Student: The target is a YCII-related domain-containing protein from a Rhodospirillaceae bacterium, with this sequence: MSAPSWREMIETASSKGMLAKQLFVVFTEPTGGLDKVQNSRAEHLKYQVEIEQKGIMFAAGPLADNSGESWGGDGMVIIRADSLEEATKIAEADPMHSSGARKFNIRPWLMNEGGFNLRVTFSDGKQRIE

The starting design is a 91-residue minibinder: MVTTEELKAEFEEIAKGLGNRIALNRSVFEILIKDLERLYRKRDELEAAPDKDSPETKKAMAQVLKNIAAVLDAIQFIKDSVRKIRAEAAQ

The predicted pose of the binder on its target:
């Protein structure tokens, strides 16, 4: 019995009424080049703000080491894109990746289940994710 | 050349009243300011170096100046982003 195609996985999830939202997960880690990090940081930070504002970045943040007690520089960025090819170009365009200060791998992720609460208070217009 | 103190003062005026709406922009701005302070110190060190005219020191200075320009450009981008958020909040 062969493994289902990714297309089949998406179609099955959708037919069951699941969210079936395909996202692209970038796992990124430093290569050890401290000069490259410093030389690229300003442009990287600008890029990150830009893609968040454009709605390209679904979420991002550091990943702790497997112990859960420390951080070795690893991170995860989740990208909204129409294809793995498009998402890969977005990740490659990050100055930290294009400079070689960091390296990454990327793969599709099918977000089917989960949730969050959005609390909005009318009097002050504040929003909280809970 | 613009000082980090001038940049901080301008940012706080632009950011007044926006709170969590600009949390990322504020965090990025603070990192950029720390980078600029470090770069200004490095520039001053290279300018004062006995071998400032050597090829090695000139190359290092060129890189520092390039990095300063990139940081100032990123700071400008962050300020513009916050101004847009402020304008939208005023509607």
């Amino acid at each position: 019995m062969s493994a289902p195609s990714w297309r089949e996985m998406i179609e099955t999830a959708s037919s069951k009424g699941m969210l079936a939202k395909q996202l692209f997960v970038v796992f990124t880690e430093p290569t050890g080049g401290l000069d490259k990090v410093q030389n690229s940081r300003a442009e990287h930070l600008k890029y990150q703000v830009e893609i968040e504002q454009k709605g390209i970045m679904f979420a991002a943040g550091p990943l702790a080491d497997n112990s859960g007690e420390s951080w070795g520089g690893d991170g995860m960025v989740i990208i909204r894109a129409d294809s793995l090819e498009e998402a890969t170009k977005i990740a490659e365009a990050d100055p930290m990746h294009s400079s070689g200060a960091r390296k990454f791998n990327i793969r599709p992720w099918l977000m089917n289940e989960g949730g969050f609460n959005l609390r909005v208070t009318f009097s002050d217009g504040k929003q909280r994710i809970e | 050349m613009v000082t980090t103190e001038e940049l901080k003062a301008e940012f706080e005026e632009i950011a007044k009243g926006l709170g969590n709406r600009i949390a990322l922009n504020r965090s990025v701005f603070e990192i950029l300011i720390k980078d600029l302070e470090r770069l200004y110190r490095k520039r001053d060190e290279l300018e004062a170096a006995p071998d400032k005219d050597s090829p090695e020191t000139k190359k290092a200075m060129a890189q520092v100046l390039k990095n300063i320009a990139a940081v100032l450009d990123a700071i400008q981008f962050i300020k513009d982003s916050v101004r847009k958020i402020r304008a939208e909040a005023a509607q």

Where do they meet?

Tutor: Binder helices 2 and 3 face a helical stretch of the target from Q38 to Q53, where A42, L45 and V49 lie among polar and charged residues. All structures and binding outcomes here are computed, with nothing measured in a lab. Each candidate is compared with its parent, the best design so far.

Student: What does N67D/A70M/D73A do to the binder?

Tutor: Computed binding goes down sharply, and the model cannot place the binder reliably. In the parent, N67 hydrogen-bonds to target N39, A70 grazes target A42 and E43, and D73 forms a salt bridge with target K46. Losing that charge pair or adding methionine's bulk could matter, but the effects cannot be separated.

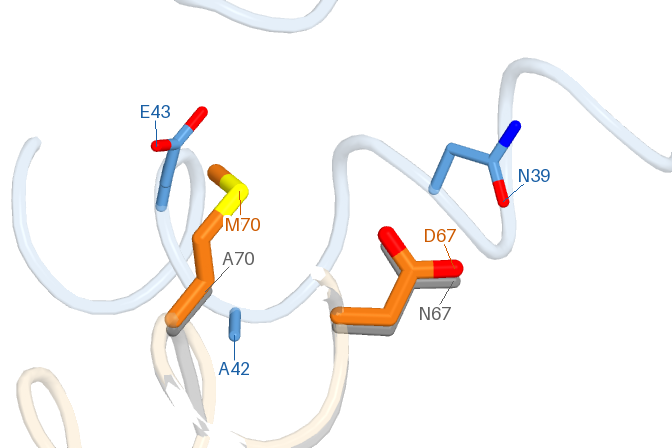
N67D and A70M are overlaid on the parent's pose near target N39, A42 and E43, with old side chains gray, new ones orange and target residues blue. Throughout, dashed lines are the polar contacts of just the one model drawn; the text follows the consensus of the predictions, so the two can differ.

Student: What about S81A?

Tutor: It is expected to hurt. S81, on helix 3, hydrogen-bonds to target Q53, which alanine only brushes. The missing hydroxyl is the likely cause.

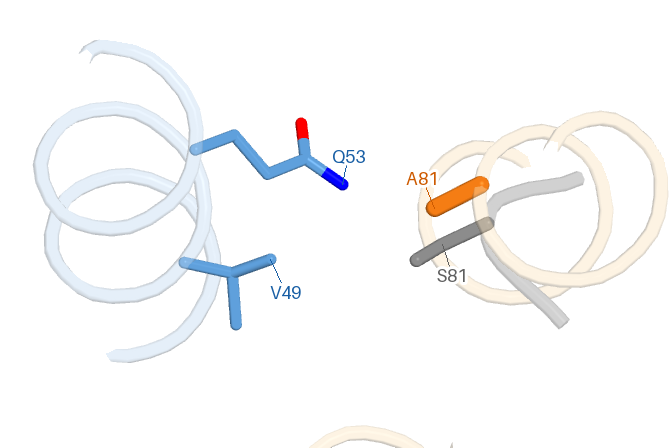
S81A is shown with target V49 and Q53.

Student: And N25K/V71T/K84Q?

Tutor: Computed binding stays about level, so the parent stays. K25 reaches further than asparagine, resting against target V49 and Q53 and hydrogen-bonding to the latter. T71 loosens valine's contact with target A42, while position 84 has no lasting contact either way. A gain and a loss may cancel.

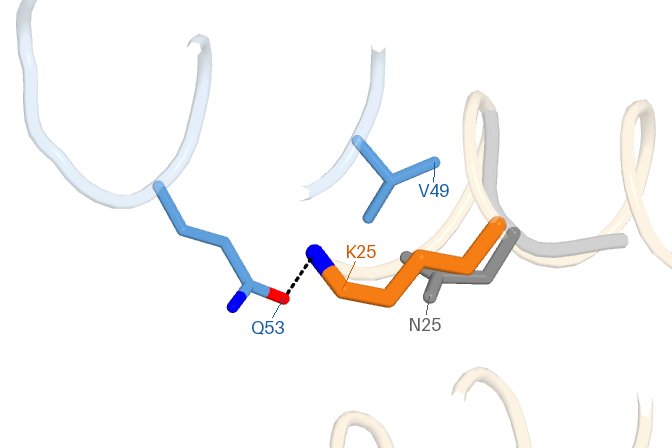
N25K appears beside target V49 and Q53.

Student: How does D44A fare?

Tutor: It is more likely to bind, by the model, and becomes the parent. Neither residue at this helix 2 position keeps contact with the target, so contacts don't explain the gain. Alanine favors helices more than aspartate does and may steady the fold.

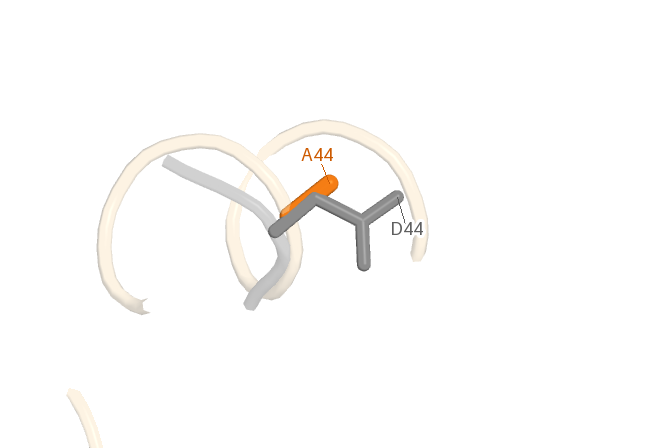
D44A is shown with no target residue near enough to draw.

Student: What happens with V71T alone?

Tutor: Computed binding goes down. Threonine is about valine's size but trades a methyl for a hydroxyl, and its contact with target A42 becomes marginal. That small hydrophobic spot seems to prefer a nonpolar partner, and the earlier companion replacements may have masked this cost.

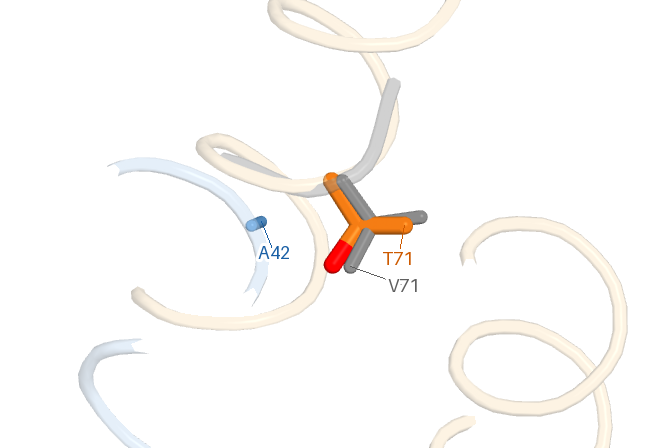
V71T is drawn with target A42.

Student: What comes of V28I/A69D/K79M?

Tutor: It is far less likely to bind, by the model, with no dependable placement. In the parent, V28 lies against target L45, while A69 and K79 make no lasting target contact. Crowding at 28 or a disturbed helix 3 is possible, but the contacts don't settle it.

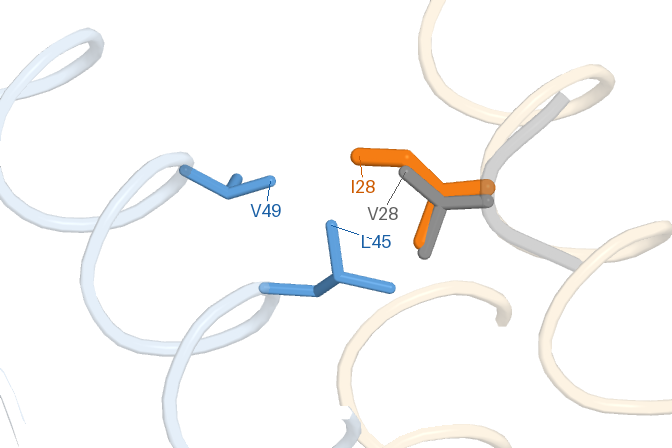
V28I appears with target L45 and V49.

Student: And R38H/A74Y/F77S?

Tutor: These are expected to hurt badly, and the binding position becomes uncertain. Binder R38 rests on target Q38, near the like-charged target R41. A74 fits against target A42, and F77 spans target K46, V49 and E50. Tyrosine may be too large for alanine's space, while serine gives up a broad hydrophobic surface.

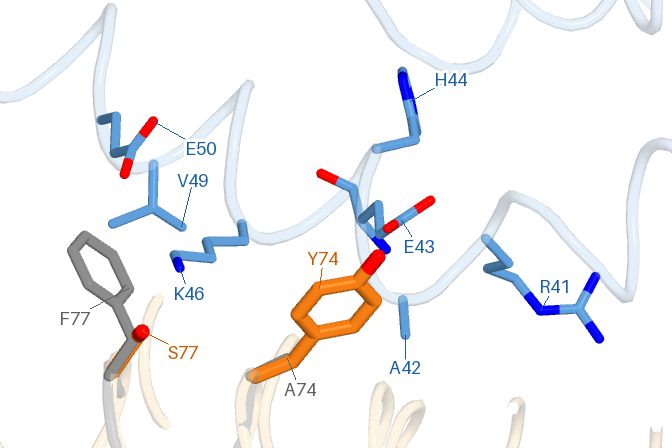
A74Y and F77S are laid onto the parent's pose near target A42, K46, V49 and E50.

Student: What does I31D do?

Tutor: Computed binding falls steeply, leaving no trustworthy arrangement. I31, on helix 2, nestles against target L45. Aspartate probably puts a charge where water is excluded, a cost that nearby target R41 does not appear to repay.

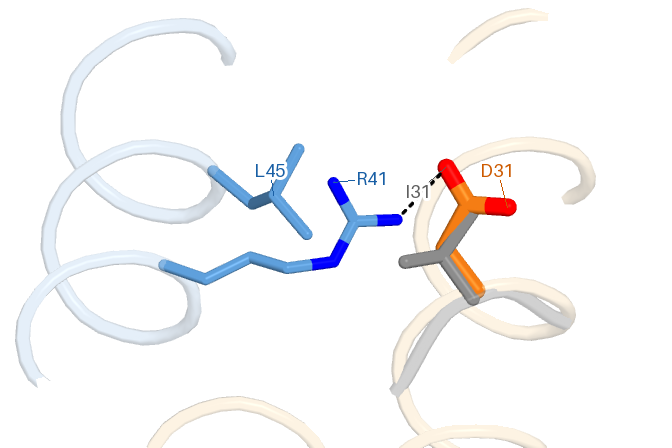
I31D is shown with target R41 and L45.

Student: How about D35Q/D73R/A74S?

Tutor: By the model, binding is much less likely, and no clear pose emerges. The parent's D35 and D73 form salt bridges with target R41 and K46. Glutamine removes one negative charge, arginine reverses the other, and serine adds polarity against target A42. Any of these could contribute.

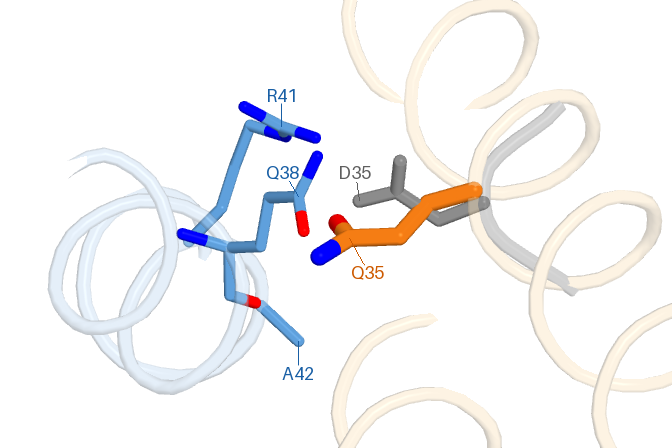
D35Q is overlaid on the parent's pose by target Q38, R41 and A42.

Student: And N25P?

Tutor: It is expected to hurt a great deal. Asparagine's light touch on target V49 and Q53 disappears, and binder N67 no longer presses against target N39. Proline lacks the backbone hydrogen that helices use for bonding, so it may distort helix 2 and shift the wider interface.

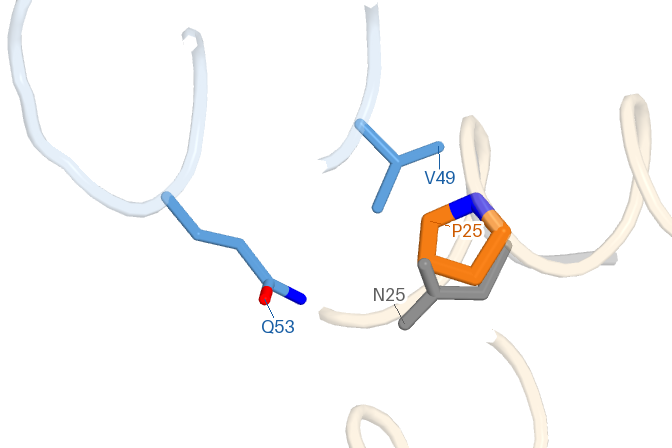
N25P is drawn near target V49 and Q53.

Student: What about Q63A?

Tutor: Computed binding goes down. Q63, on helix 3, leans on target N39, which alanine seems too short to reach. Binder I31 gains contact with target R41, apparently without making up the loss.

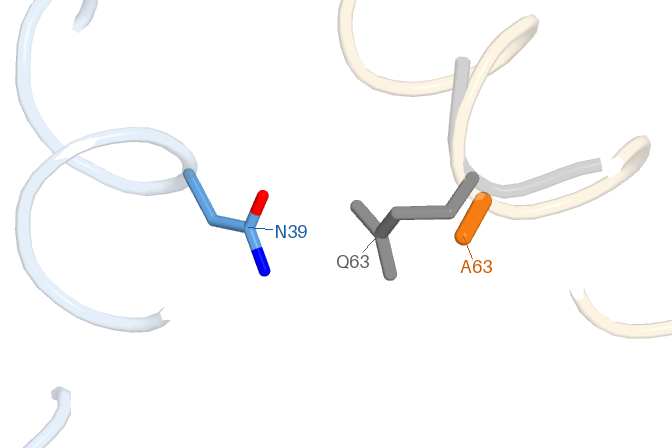
Q63A appears with target N39.

Student: What follows from L24I/V28E/N67Q?

Tutor: This candidate is far less likely to bind, by the model, which finds no convincing fit. In the parent, L24 contacts target V49 and E52, V28 meets target L45, and N67 hydrogen-bonds to target N39. Glutamate against leucine is a plausible problem, though branching at 24 or a longer amide at 67 may also interfere.

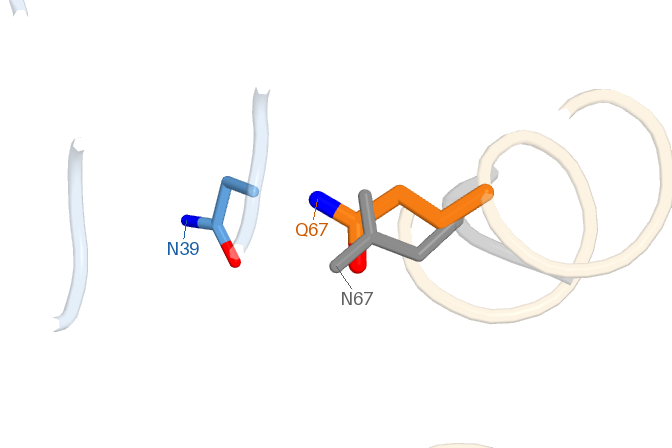
N67Q is shown beside target N39.

Student: And L24Y/N25K/K84Q?

Tutor: Computed binding goes up, and this becomes the parent, keeping A44. Y24 only skims target L45 and V49, giving up leucine's firmer contacts. K25 lightly touches target V49 and Q53, without its earlier hydrogen bond, and Q84 makes no lasting contact. Elsewhere, binder I31 gains contact with target R41, and A70 with target E43. The binder may sit slightly differently, but no single replacement can take the credit.

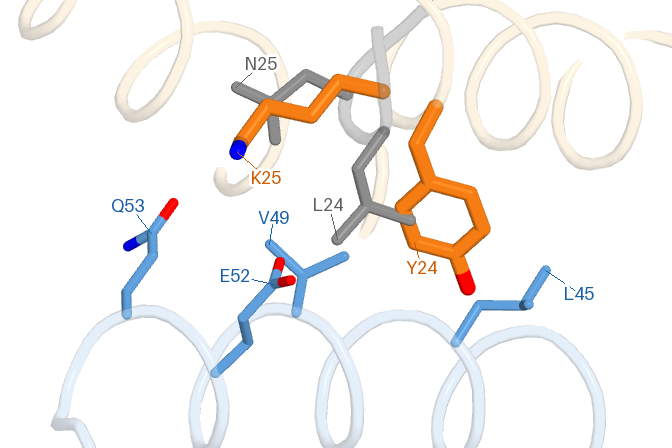
L24Y and N25K appear with target L45, V49, E52 and Q53.

Student: How does R38Q/N67P/F77E do?

Tutor: It is expected to hurt severely, and the model cannot settle on a placement. Glutamine would ease repulsion from target R41, but proline removes the amide that bonds to target N39 and may kink helix 3. Glutamate swaps the ring covering target V49 for a negative charge near target E50.

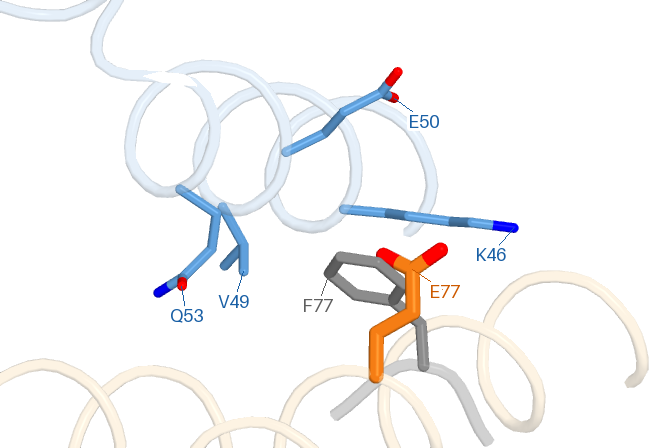
F77E is drawn with target K46, V49, E50 and Q53.

Student: What about A23P/V28I/Q63N?

Tutor: Binding is less likely, by the model. Position 23 has no lasting target contact before or after, and I28 still meets target L45, so isoleucine there need not abolish the pose. The shorter N63 only grazes target N39, and binder L32 loses contact with target L45. Reduced reach at 63 would fit the Q63A result, though proline may also disturb helix 2.

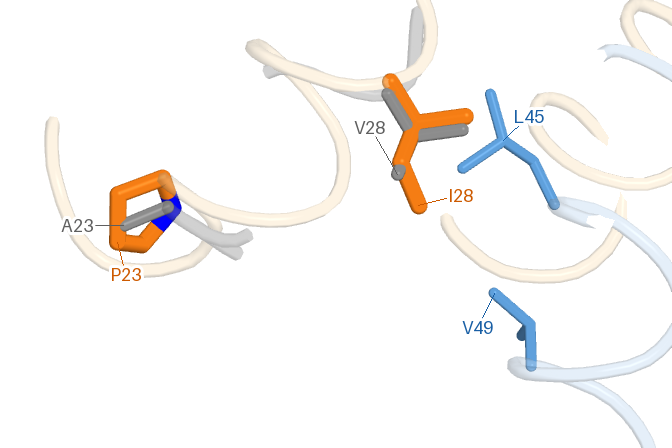
V28I and A23P are shown near target L45 and V49.

Student: And L32T/D35N/A70P?

Tutor: Computed binding drops heavily, with no reliable pose. In the parent, L32 covers target A42 and L45, D35 pairs with target R41, and A70 rests on target E43. Less hydrophobic surface, a lost charge and a proline within helix 3 are all possible causes.

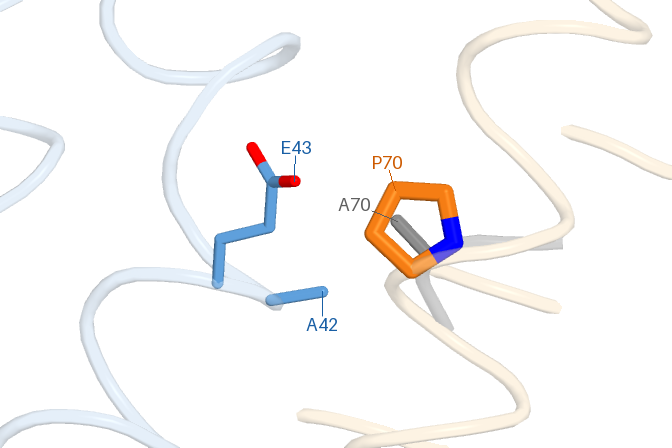
A70P is laid onto the parent's pose beside target A42 and E43.

Student: What does D35N do alone?

Tutor: It is far less likely to bind, by the model, and its placement is again uncertain. Asparagine has nearly aspartate's shape but no charge, so the salt bridge to target R41 appears essential. Losing it could be enough to explain the earlier candidates that replace D35.

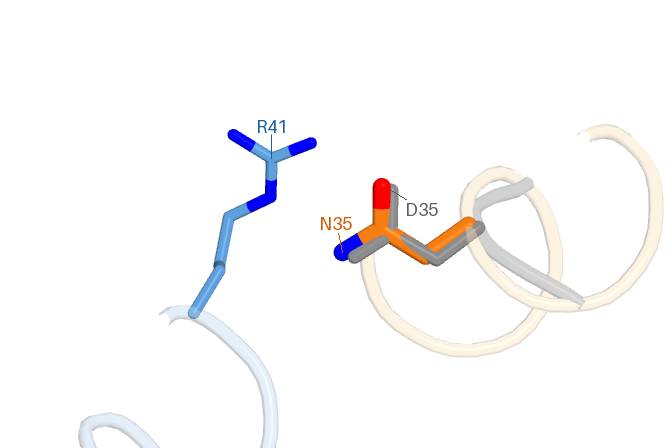
D35N is overlaid on the parent's pose next to target R41.

Student: Which design comes out best overall?

Tutor: The one carrying L24Y/N25K/D44A/K84Q. By the model, it is far more likely to bind than the start and has a confident interface. Its sequence is: MVTTEELKAEFEEIAKGLGNRIAYKRSVFEILIKDLERLYRKRAELEAAPDKDSPETKKAMAQVLKNIAAVLDAIQFIKDSVRQIRAEAAQ

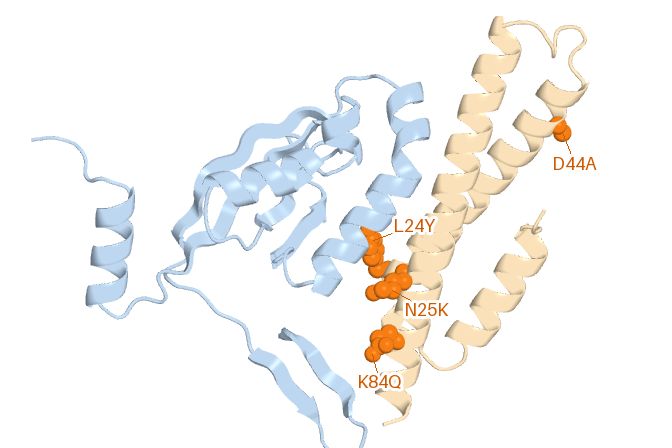
The whole final complex shows the target in pale blue, the binder in pale orange and side chains that differ from the start as orange spheres.

Student: So what does this target want from a binder?

Tutor: The predictions favor a hydrophobic center over target A42, L45 and V49, supplied by binder V28, I31, L32, V71, A74, F77 and I78. Around it, they favor a negative charge at 35 for target R41, a long side chain like glutamine at 63 for target N39, and a hydroxyl at 81 for target Q53. The best design also keeps N67 bonded to target N39 and D73 paired with target K46.

Single replacements support the preferences at 31, 35, 63, 71 and 81, while the rest are inferred from contacts or combined changes. Alanine at 44 is expected to help from outside the interface. The predictions argue against putting charge or polarity in the hydrophobic center, neutralizing D35, shortening Q63, or placing proline in the contacting helices.